Student: The target is an XRE family transcriptional regulator from Nocardia.

Target sequence: MALSLAGKINRMIAYSHRWDEPAIDNLKIAAALTEALGRTVDPGEIAALRTGSVVEITREVAEELCALCGVTDVAYLLPVGDEDVDIDLRLQLWTLARDRGVQHVAARALTRDKLRELIADLRALPVRTR

Starting minibinder sequence: GFYIIMAFPNGTIIAKYTDKNGEIVVKVFNAKDPKELEEAKKLYEDLKKRYGDPDDTRDFSKYNQ

Predicted complex (target, then binder):
């Protein structure tokens, strides 16, 4: 089952902030991309990608958006095979871990099945409260 | 085999991993107890010897990625 571009962009944005801060808004995303790309990117362009109104993304925008969100592999937004599935599961896991109060993680050999099991485990835990 | 070790600010350490018999084990340690902290460190060293260094690490104490 293919992951939508809009869903993955929203996943990256939801991943890329502290548990006690709001996610970066489209105005700030557009400003960061404008500076990185040396051309104007307006918030409407970001909103169109995030709502799925625009379903294609240029490599330059994908690379800078991934960099902004701390996602090291642009294959998440521009997959050749199904490598975006593994990345998406990891982003889900780390977002859940952040929101459950985990401070440090050390892991090895997390397959898709193990990632899905850990996601289910973490979802059963209470969400961190202030 | 696999492992994941998660540390919480209150001193809780949770380890989930494949043991030497291939079974999935979960252990919980209280790092505020020096004996339990030492046990967790020994387990981590044993897991690294068995399966290798971690290939995925995260530190949420600084700021979001």
């Amino acid at each position: 089952m293919a992951l939508s571009l809009a869903g993955k962009i929203n996943r990256m944005i939801a991943y890329s902030h502290r548990w006690d801060e709001p996610a970066i808004d489209n105005l700030k995303i557009a400003a960061a991309l404008t500076e990185a790309l040396g051309r104007t990117v307006d918030p409407g362009e970001i909103a169109a990608l995030r709502t799925g109104s625009v379903v294609e993304i240029t490599r330059e925008v994908a690379e800078e958006l991934c960099a902004l969100c701390g996602v090291t592999d642009v294959a998440y937004l521009l997959p050749v095979g199904d490598e975006d599935v593994d990345i998406d599961l990891r982003l889900q896991l780390w977002t859940l871990a952040r929101d459950r109060g985990v401070q440090h993680v050390a892991a090895r050999a997390l397959t898709r099945d193990k990632l899905r099991e850990l996601i289910a485990d973490l979802r059963a835990l209470p969400v961190r409260t202030r | 085999g696999f492992y994941i070790i998660m540390a919480f600010p209150n001193g809780t350490i949770i380890a989930k991993y494949t043991d030497k018999n291939g079974e999935i084990v979960v252990k919980v340690f209280n790092a505020k107890d020096p004996k339990e902290l030492e046990e967790a460190k020994k387990l981590y060293e044993d897991l690294k010897k068995r399966y290798g260094d971690p290939d995925d690490t995260r530190d949420f104490s600084k700021y979001n990625q």

Every structure and effect here is predicted, and none rests on measurement.

What's the verdict on glutamate in place of the binder's Asp56?

Tutor: Favourable: predicted binding improves. On this binder strand, aspartate forms a salt bridge with the target's Arg90, touches Trp94 and pairs with the backbone of Ala107. Glutamate keeps the bridge and the pairing, but rests against Arg90 instead of Trp94. Its extra methylene probably gives it a better reach to the arginine. Although the binder's Ile4 loses touch with target Leu110, this becomes the baseline.

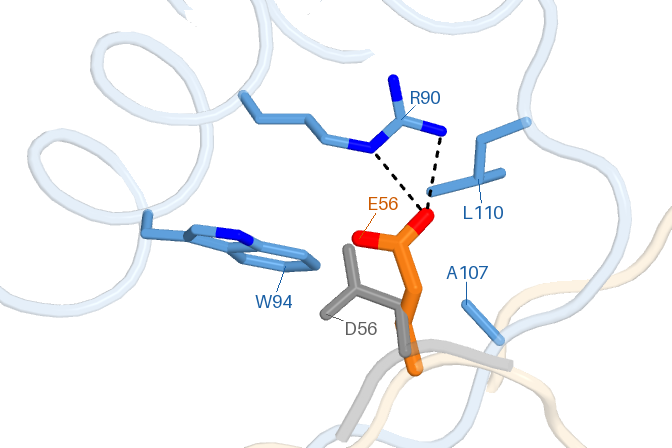
Glutamate (orange) in place of Asp56 (gray), with target Arg90, Trp94, Ala107 and Leu110 in blue. In every panel, a dashed line is a polar contact in that particular model; the description keeps to bonds found in a majority of the models.

Student: If tyrosine went in place of Phe2, alanine in place of Arg58 and histidine in place of Gln65, would the complex be more or less stable?

Tutor: Much less stable, by prediction, so the baseline stays. Tyr2 keeps phenylalanine's contacts with target Ala109, Leu110 and Lys114. Ala58 still pairs with target Val105 but no longer reaches Trp94, and His65 gives up a faint contact with target His17. Uncovering Trp94 or burying a hydroxyl could be costly, but this round can't separate the causes.

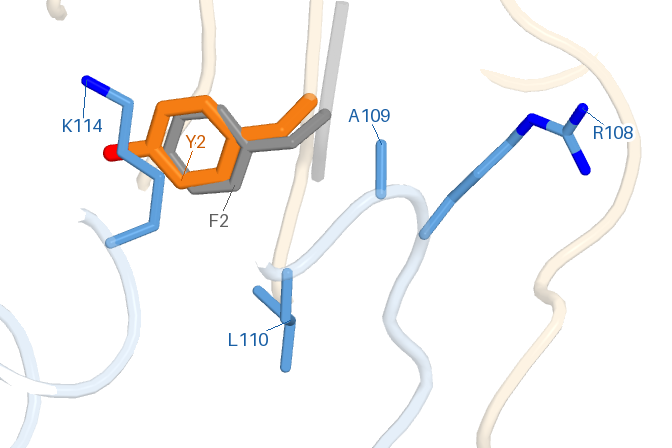
Tyrosine in place of Phe2, beside target Ala109, Leu110 and Lys114.

Student: Do methionine in place of Ile4, glutamate in place of Ile5 and leucine in place of Glu56 strengthen binding?

Tutor: No, predicted binding gets far weaker, and all are dropped. Met4 loses target Val105, while Glu5 keeps the backbone bond to target Ala106 but puts a charge where there was a hydrocarbon. Leu56 lies against target Trp94 and Ala107 and can't form the Arg90 salt bridge, one plausible part of the loss.

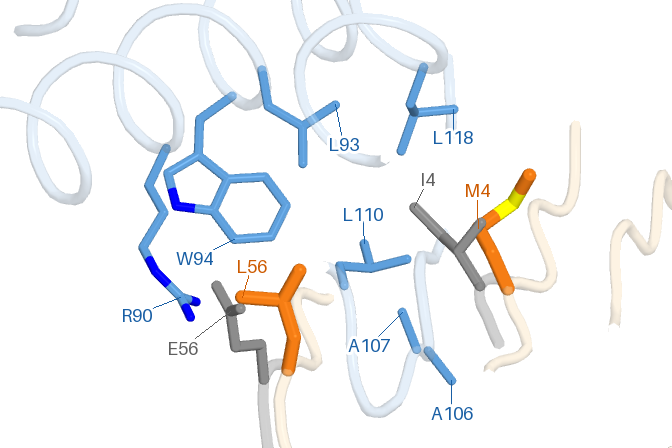
Leucine in place of Glu56 and methionine in place of Ile4, with target Arg90, Trp94, Ala107 and Leu118.

Student: What's the verdict on phenylalanine in place of Tyr63?

Tutor: Neutral. Predicted binding is unchanged, and tyrosine stays. Either ring on this binder loop only grazes target Arg18, so the hydroxyl seems to add little in this baseline.

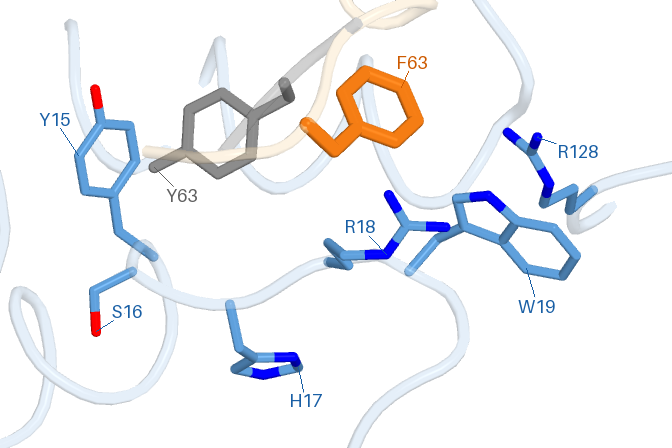
Phenylalanine in place of Tyr63, near target His17, Arg18 and Trp19.

Student: With threonine in place of Pro54, lysine in place of Arg58 and phenylalanine in place of Tyr63, would the complex be more or less stable?

Tutor: About equally stable, as modelled. Thr54 touches target Ala107 as well as Ala106. Lys58 still covers target Trp94 and adds a hydrogen bond to Tyr15, while Phe63 settles against target His17, Arg18 and Arg98. The binder's Asp59 loosens from target His104. The new contacts bring no net gain, and the baseline stands.

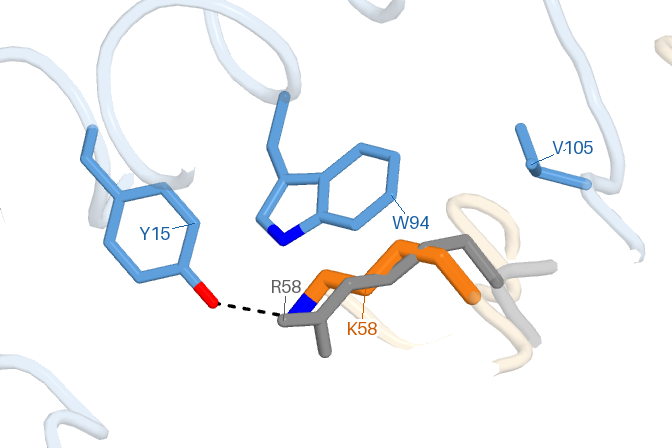
Lysine in place of Arg58, with target Tyr15, Trp94 and Val105.

Student: Does arginine in place of Phe2 strengthen binding?

Tutor: No, it is predicted to weaken greatly, so Phe2 stays. At the start of the binder's first strand, the ring nestles against target Ala109, Leu110 and Lys114. Arginine abandons these for contact and a backbone bond with target Arg108, and the binder's Lys16 ends up near the like charge of target Lys114. This patch appears to want a hydrophobic group rather than more positive charge.

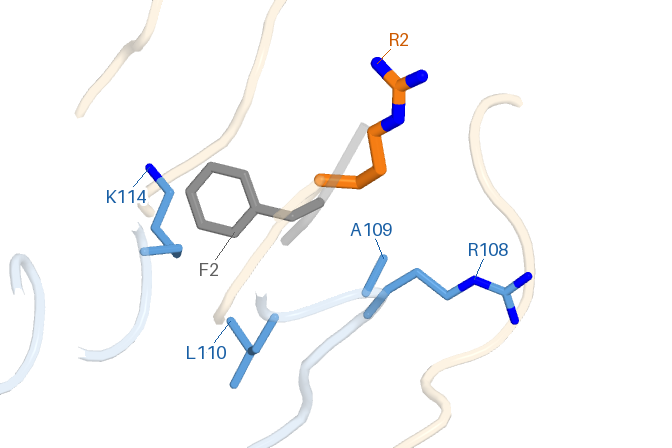
Arginine in place of Phe2, with target Arg108, Ala109, Leu110 and Lys114.

Student: What's the verdict on phenylalanine in place of Arg58?

Tutor: Neutral, with computed binding much the same, so it isn't kept. The ring preserves the contact with target Trp94 and the backbone pairing with Val105, and also meets Tyr15. Arginine's charge therefore looks dispensable here.

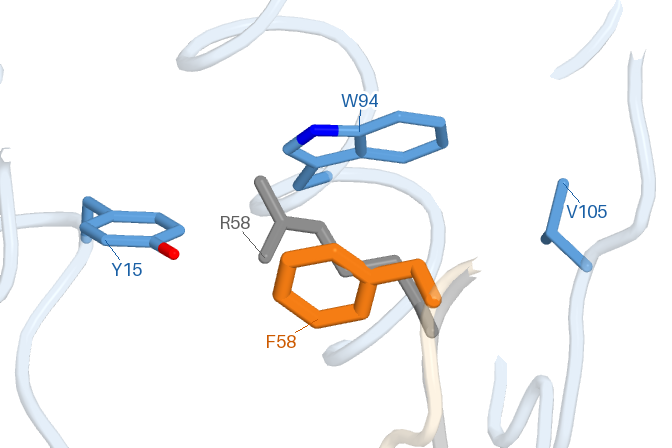
Phenylalanine in place of Arg58, with target Tyr15, Trp94 and Val105.

Student: If tryptophan went in place of Glu56, threonine in place of Ser61 and glutamine in place of Tyr63, would stability rise or fall?

Tutor: It is expected to fall sharply, and the baseline holds. Thr61 still touches target Gln103, and Gln63 still only brushes target Arg18. Trp56 spreads over target Leu93, Trp94, Val105, Ala107 and Leu110 but forfeits the Arg90 salt bridge, and the binder's Lys16 loses its bridge to target Glu117. As with leucine, hydrophobic contact seems a poor substitute for the acid, though neither swap comes alone.

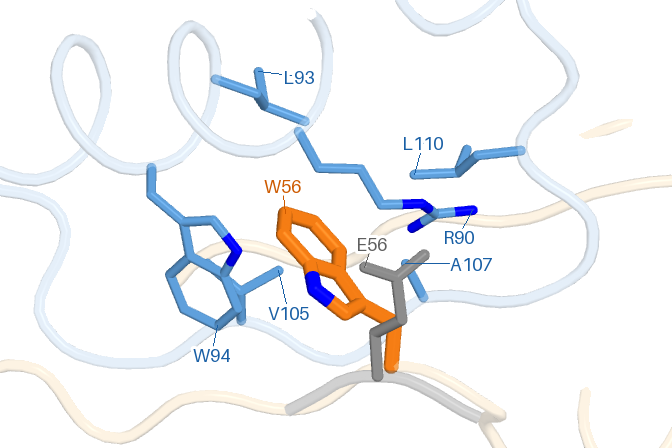
Tryptophan in place of Glu56, among target Arg90, Leu93, Trp94 and Leu110.

Student: Does valine in place of Pro9 strengthen binding?

Tutor: Yes, it strengthens predicted binding and joins the baseline. In the loop after the first strand, proline simply leans on target Gln103. Valine keeps that, reaches target Gly101 and Arg128, and makes a backbone hydrogen bond with Gly101. Proline has no amide hydrogen to donate, so valine may let the strand pairing run further. The binder's Phe8 also gains target Arg100 and Leu125.

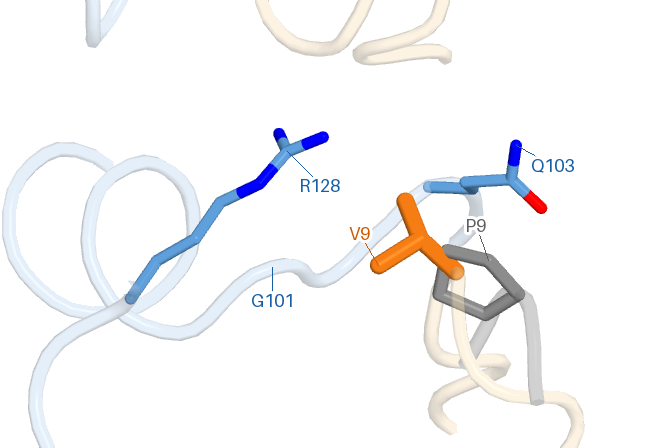
Valine in place of Pro9, with target Gly101, Gln103 and Arg128.

Student: What's the verdict on tryptophan in place of Tyr63?

Tutor: Unfavourable, with far weaker predicted binding, so tyrosine remains. In the current baseline it lies against target His17 and Arg98 and bonds to the backbone of Trp19. Tryptophan loses that hold and merely skims the area. The larger ring may not fit the loop as it sits in this design.

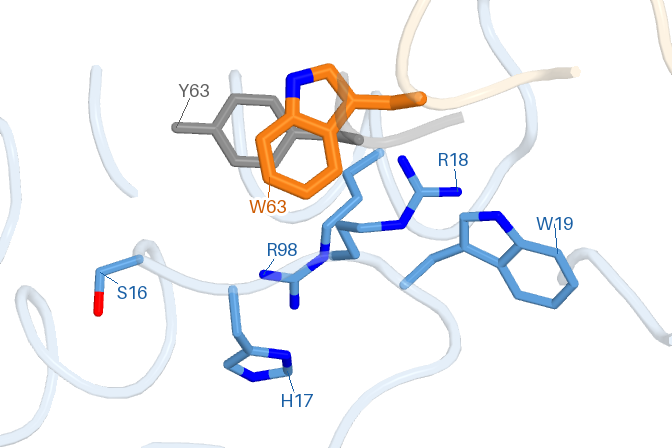
Tryptophan in place of Tyr63, near target His17, Arg18, Trp19 and Arg98.

Student: With glutamine in place of Tyr51, phenylalanine in place of Pro54 and lysine in place of Phe60, would the complex be more or less stable?

Tutor: Far less stable in the prediction, and none is kept. Phe60 sits among target Trp94, Ala97, Arg98, Val102 and Gln103, whereas lysine finds no lasting contact. Gln51, on the binder's helix, moves from target Arg108 to His104 and Ala106, while Phe54 trades target Ala106 for Arg108. The whole binder shifts, and its Phe2 loses most of its patch. A charge at the largely hydrophobic site of position 60 is a likely contributor, but it isn't isolated.

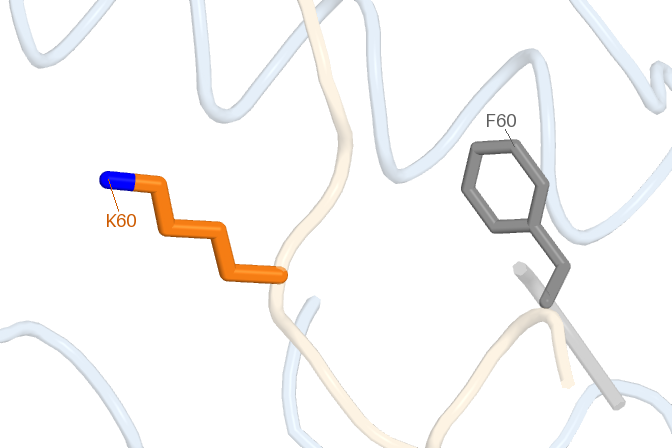
Lysine in place of Phe60, with the old binder laid onto the new pose and no target residue near enough to draw.

Student: Does valine in place of Ile4 strengthen binding?

Tutor: No, modelled binding stays about the same, and Ile4 stays too. The shorter side chain loses target Val105 but holds Ala107 and Leu118, which is apparently enough for this strand position.

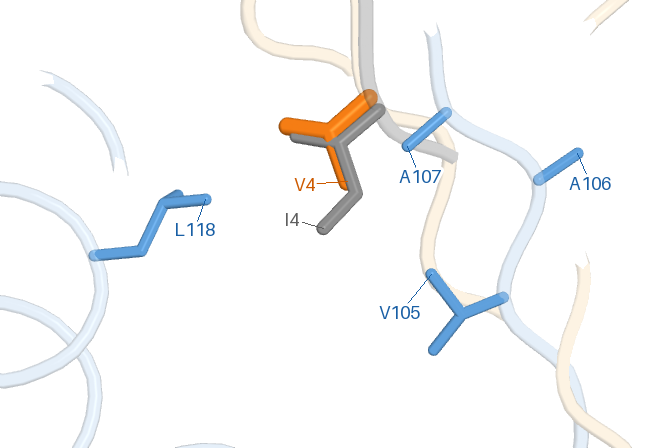
Valine in place of Ile4, with target Val105, Ala107 and Leu118.

Student: What's the verdict on alanine in place of Asp59?

Tutor: Neutral. Expected binding is unchanged, as is the baseline. Both residues make only glancing contact with target Gln103 and His104, so the carboxylate probably contributes little.

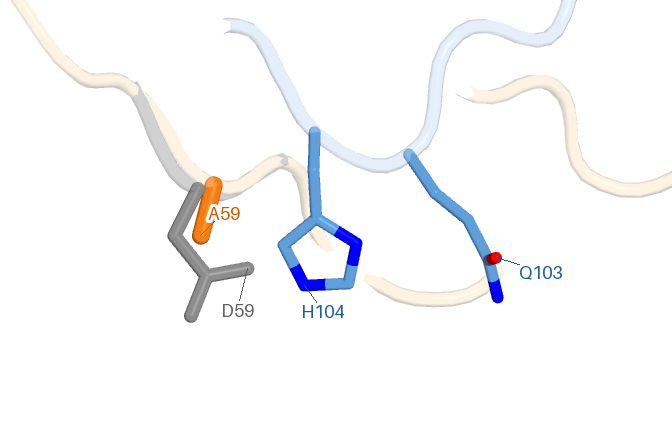
Alanine in place of Asp59, beside target Gln103 and His104.

Student: If leucine went in place of Ala7, leucine in place of Phe60 and asparagine in place of Gln65, would the complex be more or less stable?

Tutor: More stable, by prediction, and all three enter the baseline. Leu7 keeps the backbone bonds to target Gln103 and His104 and now rests on the histidine. Leu60 lets go of target Trp94 and Arg98 but holds Ala97, Val102 and Gln103. Asn65 keeps the bond to target Arg18 and adds one to Gln103. The added packing and hydrogen bonding may outweigh the lost ring, but the credit belongs to the set.

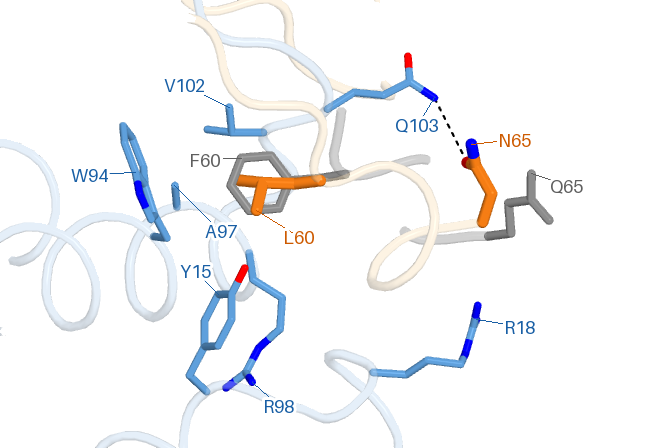
Leucine in place of Phe60 and asparagine in place of Gln65, with target Arg18, Trp94, Ala97, Val102 and Gln103.

Student: Do histidine in place of Arg58, tryptophan in place of Tyr63 and glutamine in place of Asn65 strengthen binding?

Tutor: No, predicted binding stays about level, so the baseline stands. His58 keeps target Trp94 and bonds to Tyr15, while Gln65 loses the bond to target Gln103. This time Trp63 retains tyrosine's contacts with target Tyr15 through Trp19 and with Arg98, suggesting that its earlier cost depends on the surrounding residues.

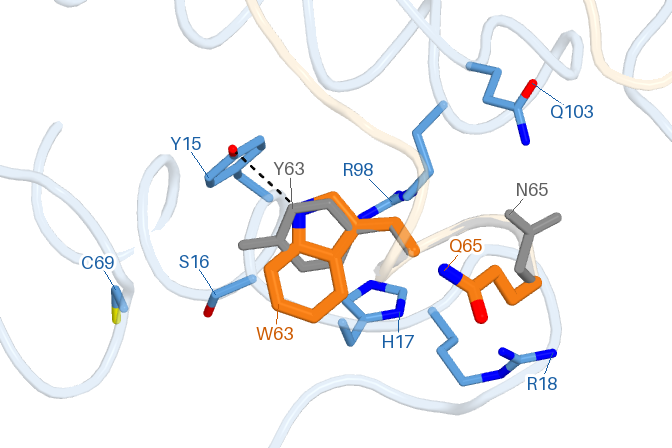
Tryptophan in place of Tyr63 and glutamine in place of Asn65, with target Tyr15, Arg18, Arg98 and Gln103.

Student: What's the verdict on glutamate in place of Arg58?

Tutor: Neutral. Computed binding hardly moves, and arginine stays. Despite the reversed charge, glutamate still lies on target Trp94 and pairs with Val105, adding a hydrogen bond to Tyr15. Covering Trp94 seems to matter more than charge.

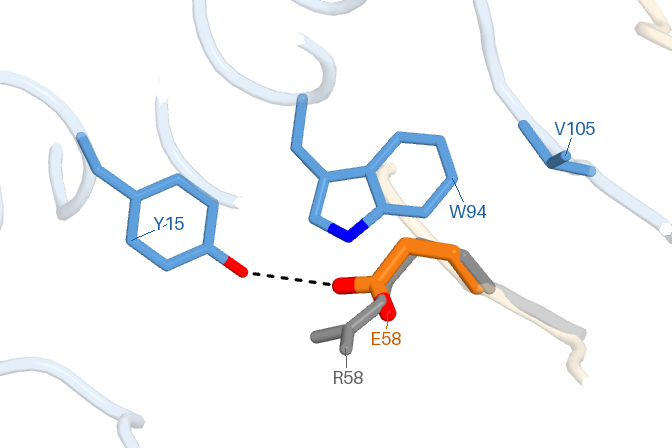
Glutamate in place of Arg58, with target Tyr15, Trp94 and Val105.

Student: Would asparagine in place of Pro54 make the complex more or less stable?

Tutor: About equally stable, as modelled, so proline remains. Either loop residue touches target Ala106, and proline's rigidity doesn't appear essential.

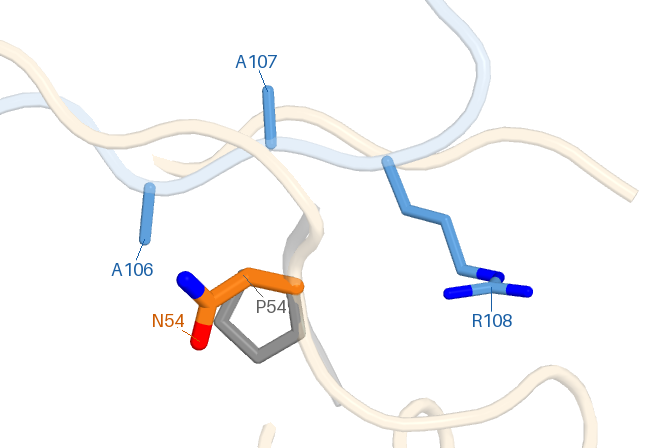
Asparagine in place of Pro54, near target Ala106, Ala107 and Arg108.

Student: Do proline in place of Leu7, isoleucine in place of Val28 and valine in place of Arg58 strengthen binding?

Tutor: No, predicted binding is about the same, and none is carried forward. Pro7 still touches target His104 but loses the backbone bond to it, as fits a residue with no amide hydrogen. Position 28 makes no lasting target contact either way, and Val58 keeps target Trp94 and Val105. The contacts don't explain why the lost bond leaves no net cost.

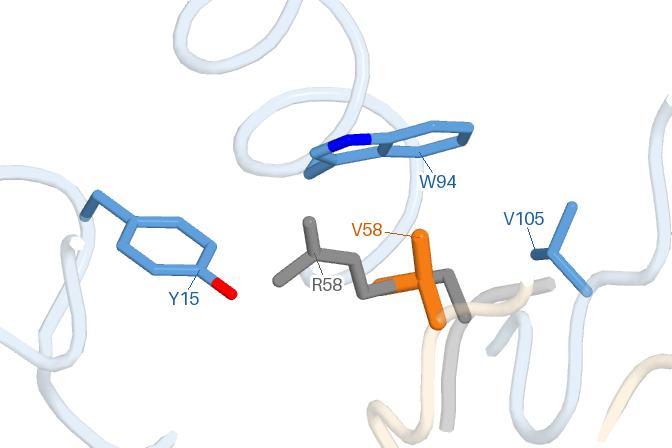
Valine in place of Arg58, with target Tyr15, Trp94 and Val105.

Student: Which design comes out best overall?

Tutor: The one carrying Leu7, Val9, Glu56, Leu60 and Asn65. It is predicted to bind far better than the start, with a confidently modelled interface.

Its sequence: GFYIIMLFVNGTIIAKYTDKNGEIVVKVFNAKDPKELEEAKKLYEDLKKRYGDPDETRDLSKYNN

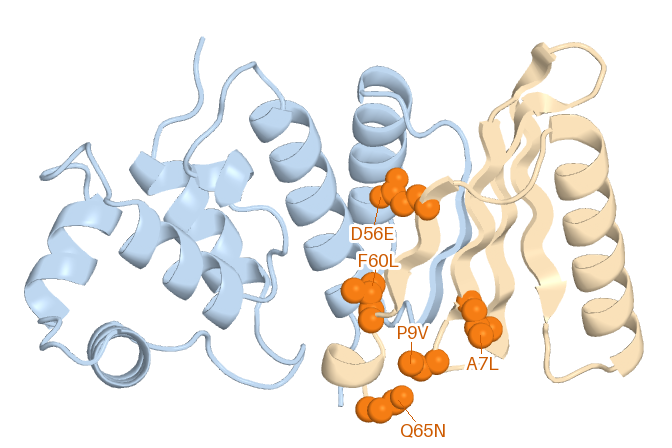
The whole final complex, with the target pale blue, the binder pale orange and side chains that differ from the start as orange spheres.

Student: So what does this target want from a binder?

Tutor: The predictions favour backbone pairing along the target's Gly101 to Arg108, using the binder's first strand and its strand around positions 55 to 59. On the binder, they favour phenylalanine at 2, a branched hydrophobic residue at 4, valine over proline at 9, and an acid at 56, preferably glutamate, to meet target Arg90. Leucines at 7 and 60 with asparagine at 65 do well together. Position 58 accepts varied side chains that reach target Trp94, positions 54 and 59 allow some change, and tyrosine is a safer choice than tryptophan at 63.

They argue against arginine at 2 and, less certainly because those swaps come in groups, against lysine at 60, alanine at 58 or a hydrophobic residue in place of the acid at 56.